A phenylalanine juts from a helix of our target, a DUF7793 domain-containing protein from Echinicola, amid a strip of leucines and other phenylalanines edged with positive charges. This strip is where a 63-residue minibinder is modelled to sit.

The target sequence: MQYITTNTQEFQLLDNGIIFSRVLPNKYLELEDGRENLKAVATLAPGKRVAIVVDISQAKGISKECRALYGTKQCAEIQYAAGIVAKSKFSKLLGKFFLGFNKPLFPIRLFSDSTMAMEWLKTMKDDEKK

The starting binder: MEEITFEKLEKAFEKFFDLPDKYAEKALKFAEEFLKYAKNLTEEERDTVKFGIKFIKEYLESR

Modelled complex:
Amino acid sequence: MQYITTNTQEFQLLDNGIIFSRVLPNKYLELEDGRENLKAVATLAPGKRVAIVVDISQAKGISKECRALYGTKQCAEIQYAAGIVAKSKFSKLLGKFFLGFNKPLFPIRLFSDSTMAMEWLKTMKDDEKK
Amino acid sequence: MEEITFEKLEKAFEKFFDLPDKYAEKALKFAEEFLKYAKNLTEEERDTVKFGIKFIKEYLESR
């Protein structure tokens, strides 16, 4: 299966090996949602790290505890790069609050356009693989 | 009193991210007033400001 939906996000494994994800409308991500979402990513790409695009444009937000998952070794063992997409005119602010003050263990960049995020991720490589 | 605008809100939040202990309470007050008086916000824009308010409140509670 190339597609998973959790309570808060939908995930699709694309033919190029990148995962495209979207936060479902009006969802505020709590810790348990983040754990469920990390499991979904691992299920779509078992045994290897992936690059992911996450469109947060319709999200209400993310809790401090859920945000802290981005900085864990568990997350870095699943994802090696992330493009965060926020399409609204508030996109700079939305992205800043979504990332907060946490220091992720892999490259994360903010974009206003999913095409730009995808193009950036195509230049990225999983540093751990060899 | 100066007009409450998105540009001023954006600057208030940027100051908070630069110097959070100095600007947290000022940014919070400004953001709450922005929600109260701003007109014609989309739901997404309103949700973003609410998220910022919640973020700053959590920061203040944890310091």

That central ring is the target's Phe97. The binder surrounds it with Phe13 and Phe17 from helix 1, and Phe51 and Phe55 from helix 3. Each candidate mutates the baseline, meaning the best design so far. Every structure here, and every gain, loss or tie, is computed rather than measured.

F51L makes predicted binding weaker. The binder's Phe51 reaches from target Tyr28, Gly61 and Ile62 across to Leu94, Phe97 and Phe98. Leucine keeps only Gly61 and Phe97, suggesting it is too small to span the gap in this pose. A new salt bridge from binder Glu58 to target Arg67 does not make up the difference.

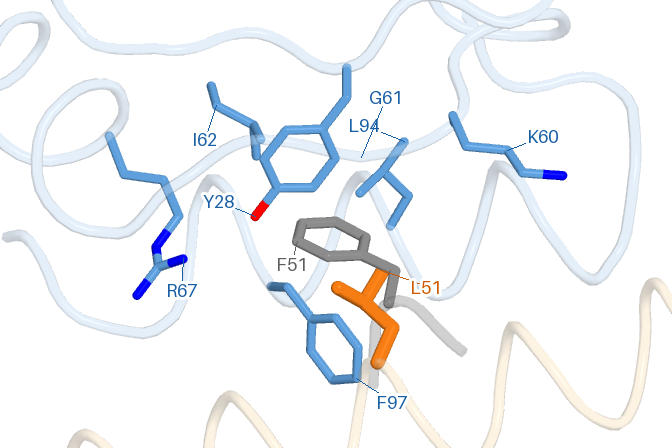
F51L, with the old side chain in gray, the new one in orange and target residues, including Tyr28, Ile62 and Phe97, in blue. Only one of the repeated predictions is pictured each time, with dashes for its possible hydrogen bonds; the text goes by what most predictions agree on, which may be fewer bonds.

Once E14R/F16Y/E44I is in the sequence, affinity is expected to be lower. Reversing the charge at binder position 14 removes a salt bridge to target Lys92, a plausible cause, though not an isolated one. Binder Tyr16 still meets target Phe101, and position 44 only grazes the target either way.

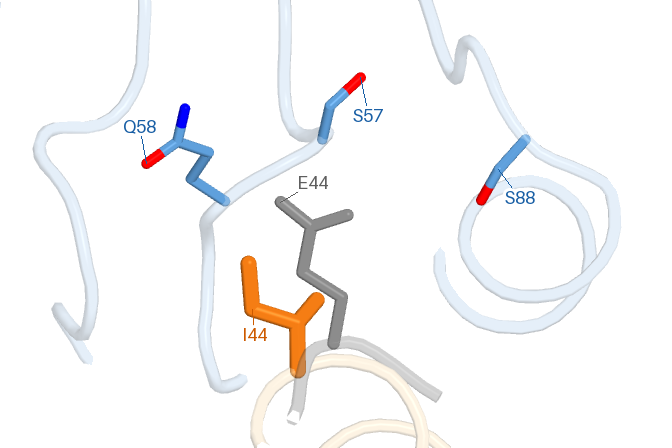
E44I beside target Ser57, Gln58 and Ser88.

Predicted affinity after E45Y/F51V/F55N: sharply reduced. These helix 3 mutations remove the glutamate that pairs with target Lys89, along with both of that helix's rings against target Phe97. The candidate has no reliable placement, so what the replacements touch is unknown.

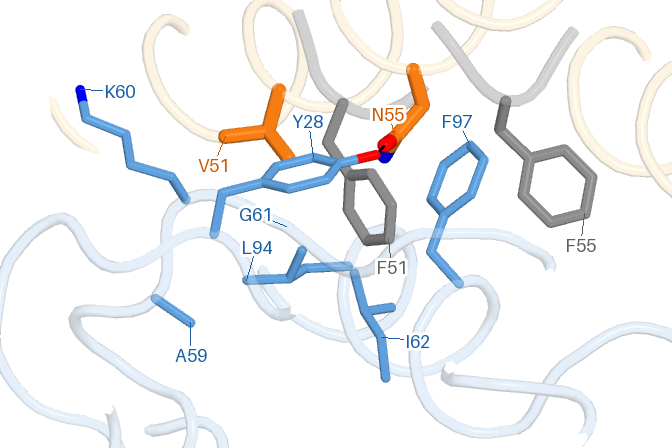
F51V/F55N near target Tyr28, Ile62, Leu94 and Phe97.

F17W/E43N/Y59L makes modelled binding much weaker. In the baseline, binder Phe17 and Tyr59 both lean on target Phe101, while binder Glu43 has no lasting partner on the target. A bulkier ring at 17 and a smaller side chain at 59 may spoil that fit, but the new complex is too uncertain to tell.

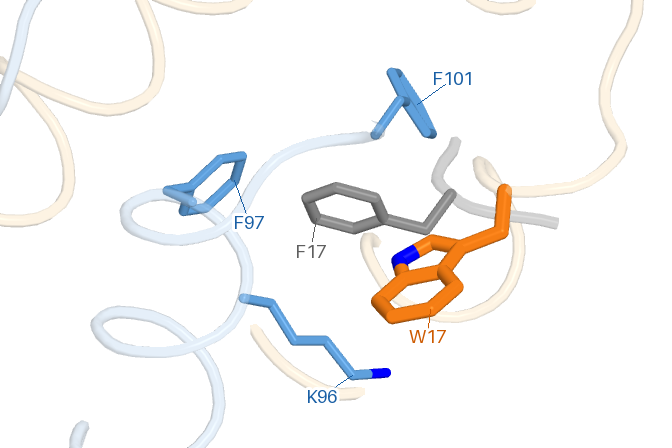
F17W laid onto the baseline pose, with target Lys96, Phe97 and Phe101.

With F55E in the sequence, computed affinity is lower. The binder's Phe55 lies against target Arg67, Phe97, Gly100 and Phe101. Glutamate forms a salt bridge with Arg67 and still touches Phe97, but gives up Gly100 and Phe101. The charge pair apparently cannot repay the lost nonpolar burial.

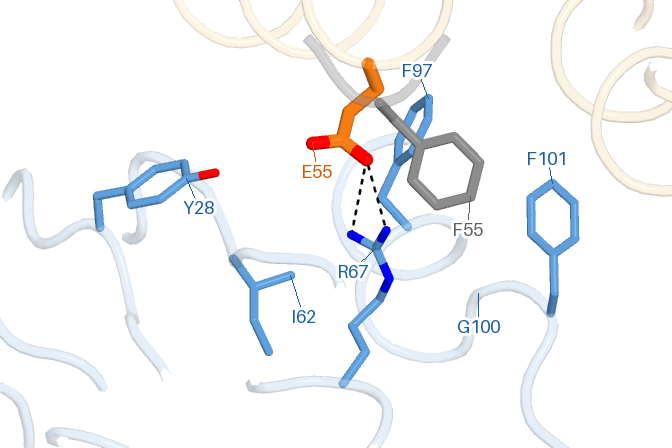
F55E among target Arg67, Phe97, Gly100 and Phe101.

Expected affinity after F13K/T48V/F51L: greatly reduced, with no trustworthy bound arrangement. Lysine puts a charge where binder Phe13 meets target Leu93 and Phe97, and burying an unpaired charge is usually costly. The blame may be shared, since binder Thr48, against target Phe90, Leu93 and Leu94, loses its hydroxyl and position 51 loses its ring.

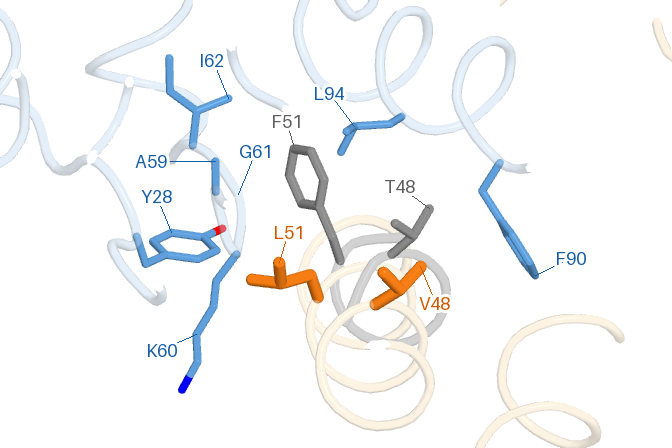
T48V/F51L overlaid on the baseline pose, near target Tyr28, Ile62, Phe90 and Leu94.

K54R leaves predicted binding about the same. Arginine keeps the helix 3 lysine's contact with target Tyr28 and adds a salt bridge to target Glu30, while binder Phe6 slips off target Leu93. Surface charge pairs compete with water, which may be why this one buys so little. The starting design remains the baseline.

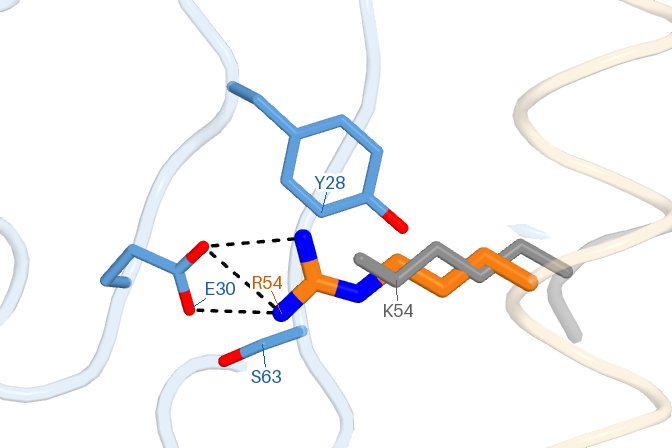
K54R with target Tyr28, Glu30 and Ser63.

Once F16L/V49E/E58R is in place, modelled affinity is much lower. In the baseline, binder Phe16 rests on target Phe101, Val49 rests on target Phe90, and Glu58 brushes target Tyr28 and Lys64. A lost ring, an acid beside Phe90 and a positive charge near Lys64 could each hurt, but without a dependable structure these remain guesses.

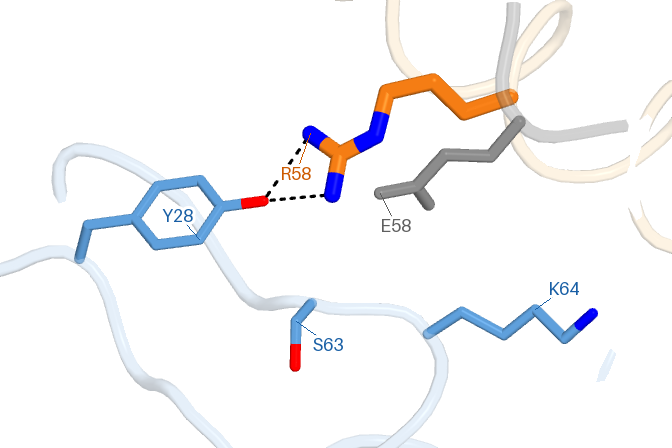
E58R near target Tyr28, Ser63 and Lys64.

Predicted affinity after F13I: greatly improved, and this candidate becomes the baseline. On helix 1, isoleucine touches the same target residues as phenylalanine, Leu93 and Phe97, and binder Lys54 gains a hydrogen bond to target Tyr28. A more compact nonpolar side chain may seat the helices more comfortably, though the contacts alone do not explain so large a gain.

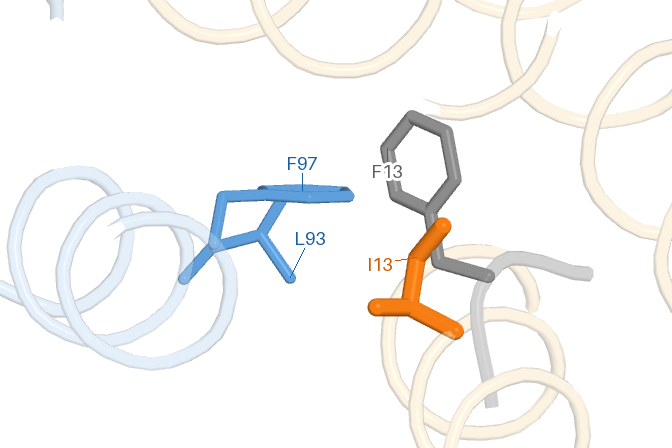
F13I against target Leu93 and Phe97.

I13V/F17N/L41P makes computed binding much weaker. Valine keeps isoleucine's two partners. Binder Asn17 makes a hydrogen bond to the backbone of target Lys96 and stays on Gly100, but loses the ring's contacts with Phe97 and Phe101. In a binder loop, proline gives up Leu41's contact with target Phe90. Thinner coverage of all three target rings is a likely cause.

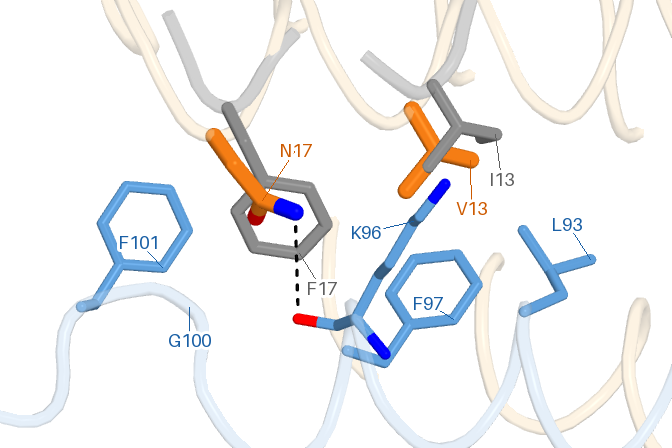
I13V/F17N with target Leu93, Lys96, Phe97, Gly100 and Phe101.

Once F55L is in the sequence, affinity is predicted to be far lower. Leucine retains target Phe97 but no longer reaches Arg67, Gly100 or Phe101. Glutamate also fell short at this position, so the ring's breadth seems to matter, and a merely nonpolar substitute is not enough.

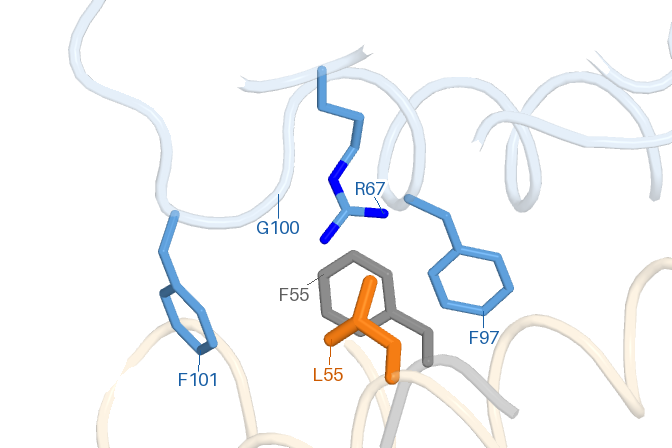
F55L beside target Arg67, Phe97, Gly100 and Phe101.

Modelled affinity after F51L, now on the Ile13 baseline: steeply reduced. Binder Phe51 again links target Tyr28, Gly61 and Ile62 with Leu94 and Phe97, and with leucine there the binder cannot be placed with any certainty. This way of docking appears to depend on the ring.

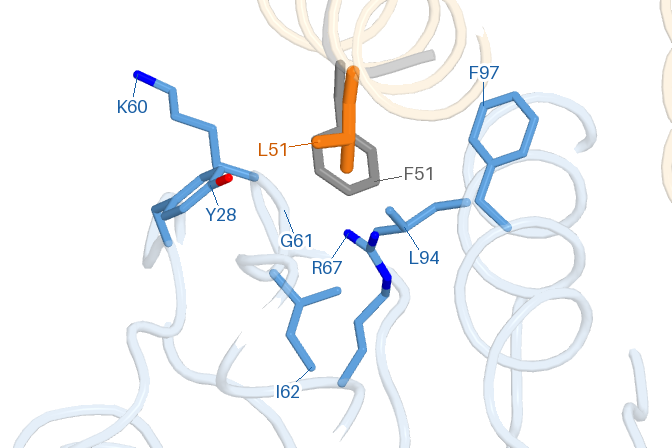
F51L near target Tyr28, Gly61, Ile62, Leu94 and Phe97.

E14L/E45Q/D47M makes expected binding weaker. In this baseline binder Glu14 forms a salt bridge with target Lys96, and leucine can only lie against that lysine. On helix 3, Gln45 and Met47 keep their predecessors' contacts with target Phe90 and Lys60. Removing three acids opposite a lysine-rich surface probably costs electrostatic attraction, though their effects cannot be separated.

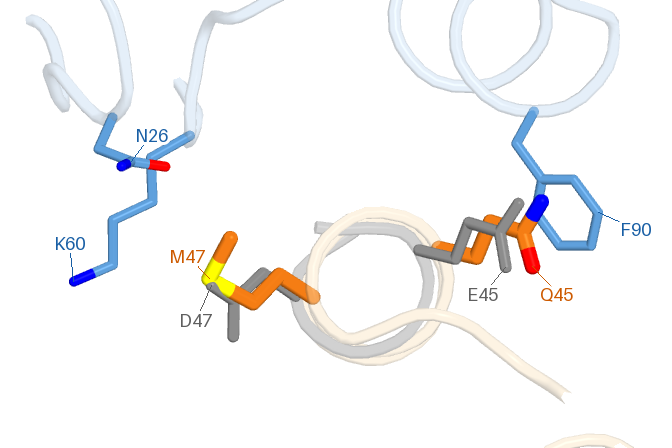
E45Q/D47M with target Asn26, Lys60 and Phe90.

With F51L/G52M/F55L in place, computed affinity is much lower. Binder Gly52 hardly reaches target Phe97, whereas methionine meets Leu93, Leu94 and Phe97. Yet binder Leu51 keeps only target Leu94, Leu55 keeps only target Phe97, and the hydrogen bond to target Tyr28 disappears. Extra packing in the middle of the strip seems not to replace the reach of two rings.

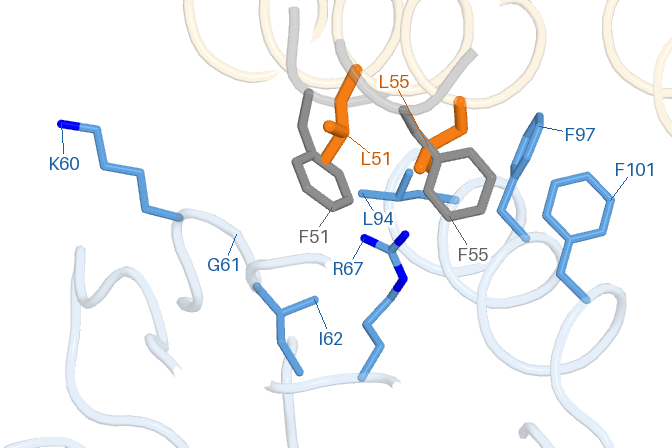
F51L/F55L among target Ile62, Arg67, Leu94, Phe97 and Phe101.

Predicted affinity after L41Q/E45N/E58P: heavily reduced, with no credible docking. Binder Leu41 and Glu45 both touch target Phe90 in the baseline, and the mutations make one polar and the other shorter. Binder Glu58 only skims target Lys64, but proline lacks the backbone hydrogen that helices rely on and may distort helix 3.

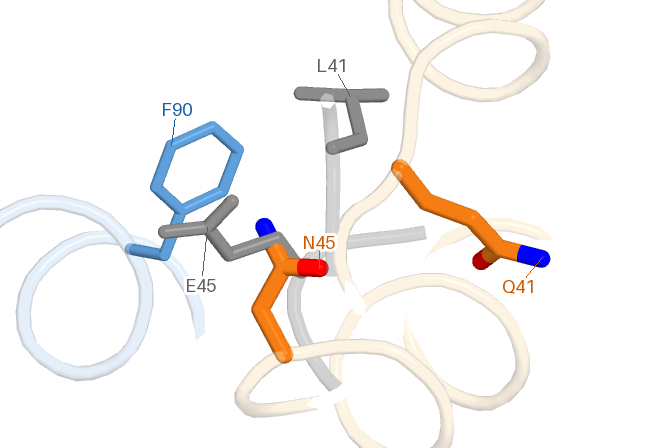
L41Q/E45N superimposed on the baseline pose, beside target Phe90.

I13L/K15N/F51L makes predicted binding stronger, and the candidate becomes the baseline. The binder shifts on the target. Its Leu51 leaves target Tyr28, Gly61, Ile62 and Phe97 to settle against Phe90, Leu93 and Leu94. Binder Leu13 keeps target Leu93 but not Phe97, and position 15 on helix 1 has no persistent target contact before or after.

Helix 1 also gains salt bridges, from Glu10 to target Lys89 and from Glu14 to target Lys92, while its Phe6, Phe16 and Phe17 lose target Phe90, Phe101 and Lys96 respectively. F51L alone lost twice, so the accompanying mutations presumably allow a pose in which leucine fits. No candidate shows whether that takes I13L, K15N or both.

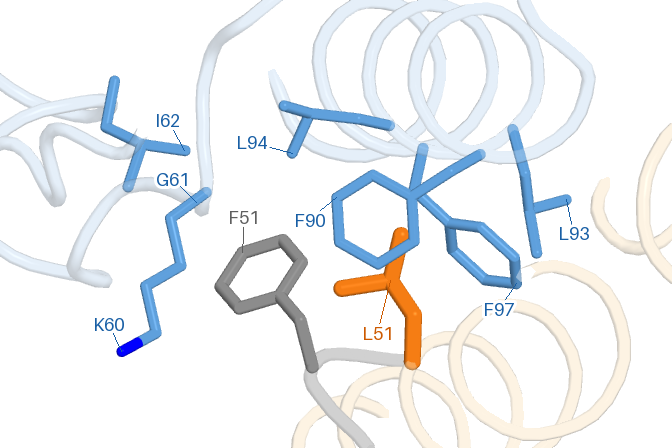
F51L with target Ile62, Phe90, Leu93, Leu94 and Phe97.

This last candidate is the best overall. It differs from the start by F13L/K15N/F51L, is predicted to bind far better, and has a confidently modelled interface.

The final binder: MEEITFEKLEKALENFFDLPDKYAEKALKFAEEFLKYAKNLTEEERDTVKLGIKFIKEYLESR

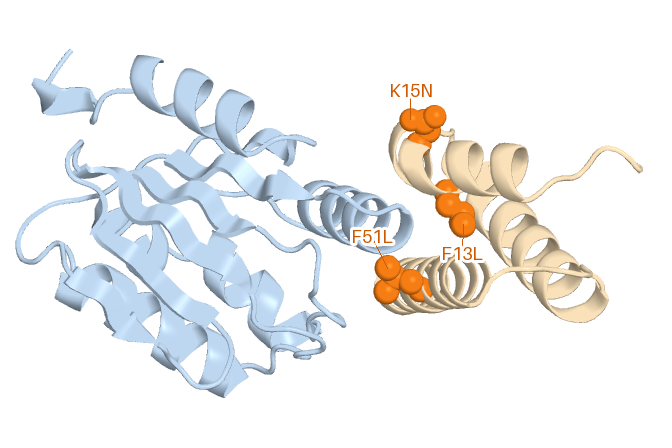
The whole final complex, with the target in pale blue, the binder in pale orange and the side chains of F13L/K15N/F51L as orange spheres.

For this target, the predictions favor broad nonpolar cover of Phe90, Leu93, Leu94, Phe97 and Phe101. Binder positions 17 and 55 hold the Phe97 and Phe101 end, and both do best as phenylalanine, with direct evidence at 55 and only combined mutations at 17. Position 13 favors a medium-sized aliphatic side chain against target Leu93. Position 51 depends on the pose: phenylalanine when it must reach the target's loops, leucine when the binder shifts and it faces target Phe90, Leu93 and Leu94.

Around that core, the best model sets binder glutamates 10, 14 and 58 against target Lys89, Lys92 and Arg67. The predictions argue against trading the ring at 55 for a smaller or charged side chain. Less directly, since these changes came in groups, they also argue against stripping acids from the rim, putting charged or polar residues at nonpolar contacts such as 13, 17 and 49, and placing proline in helix 3 or the loop before it.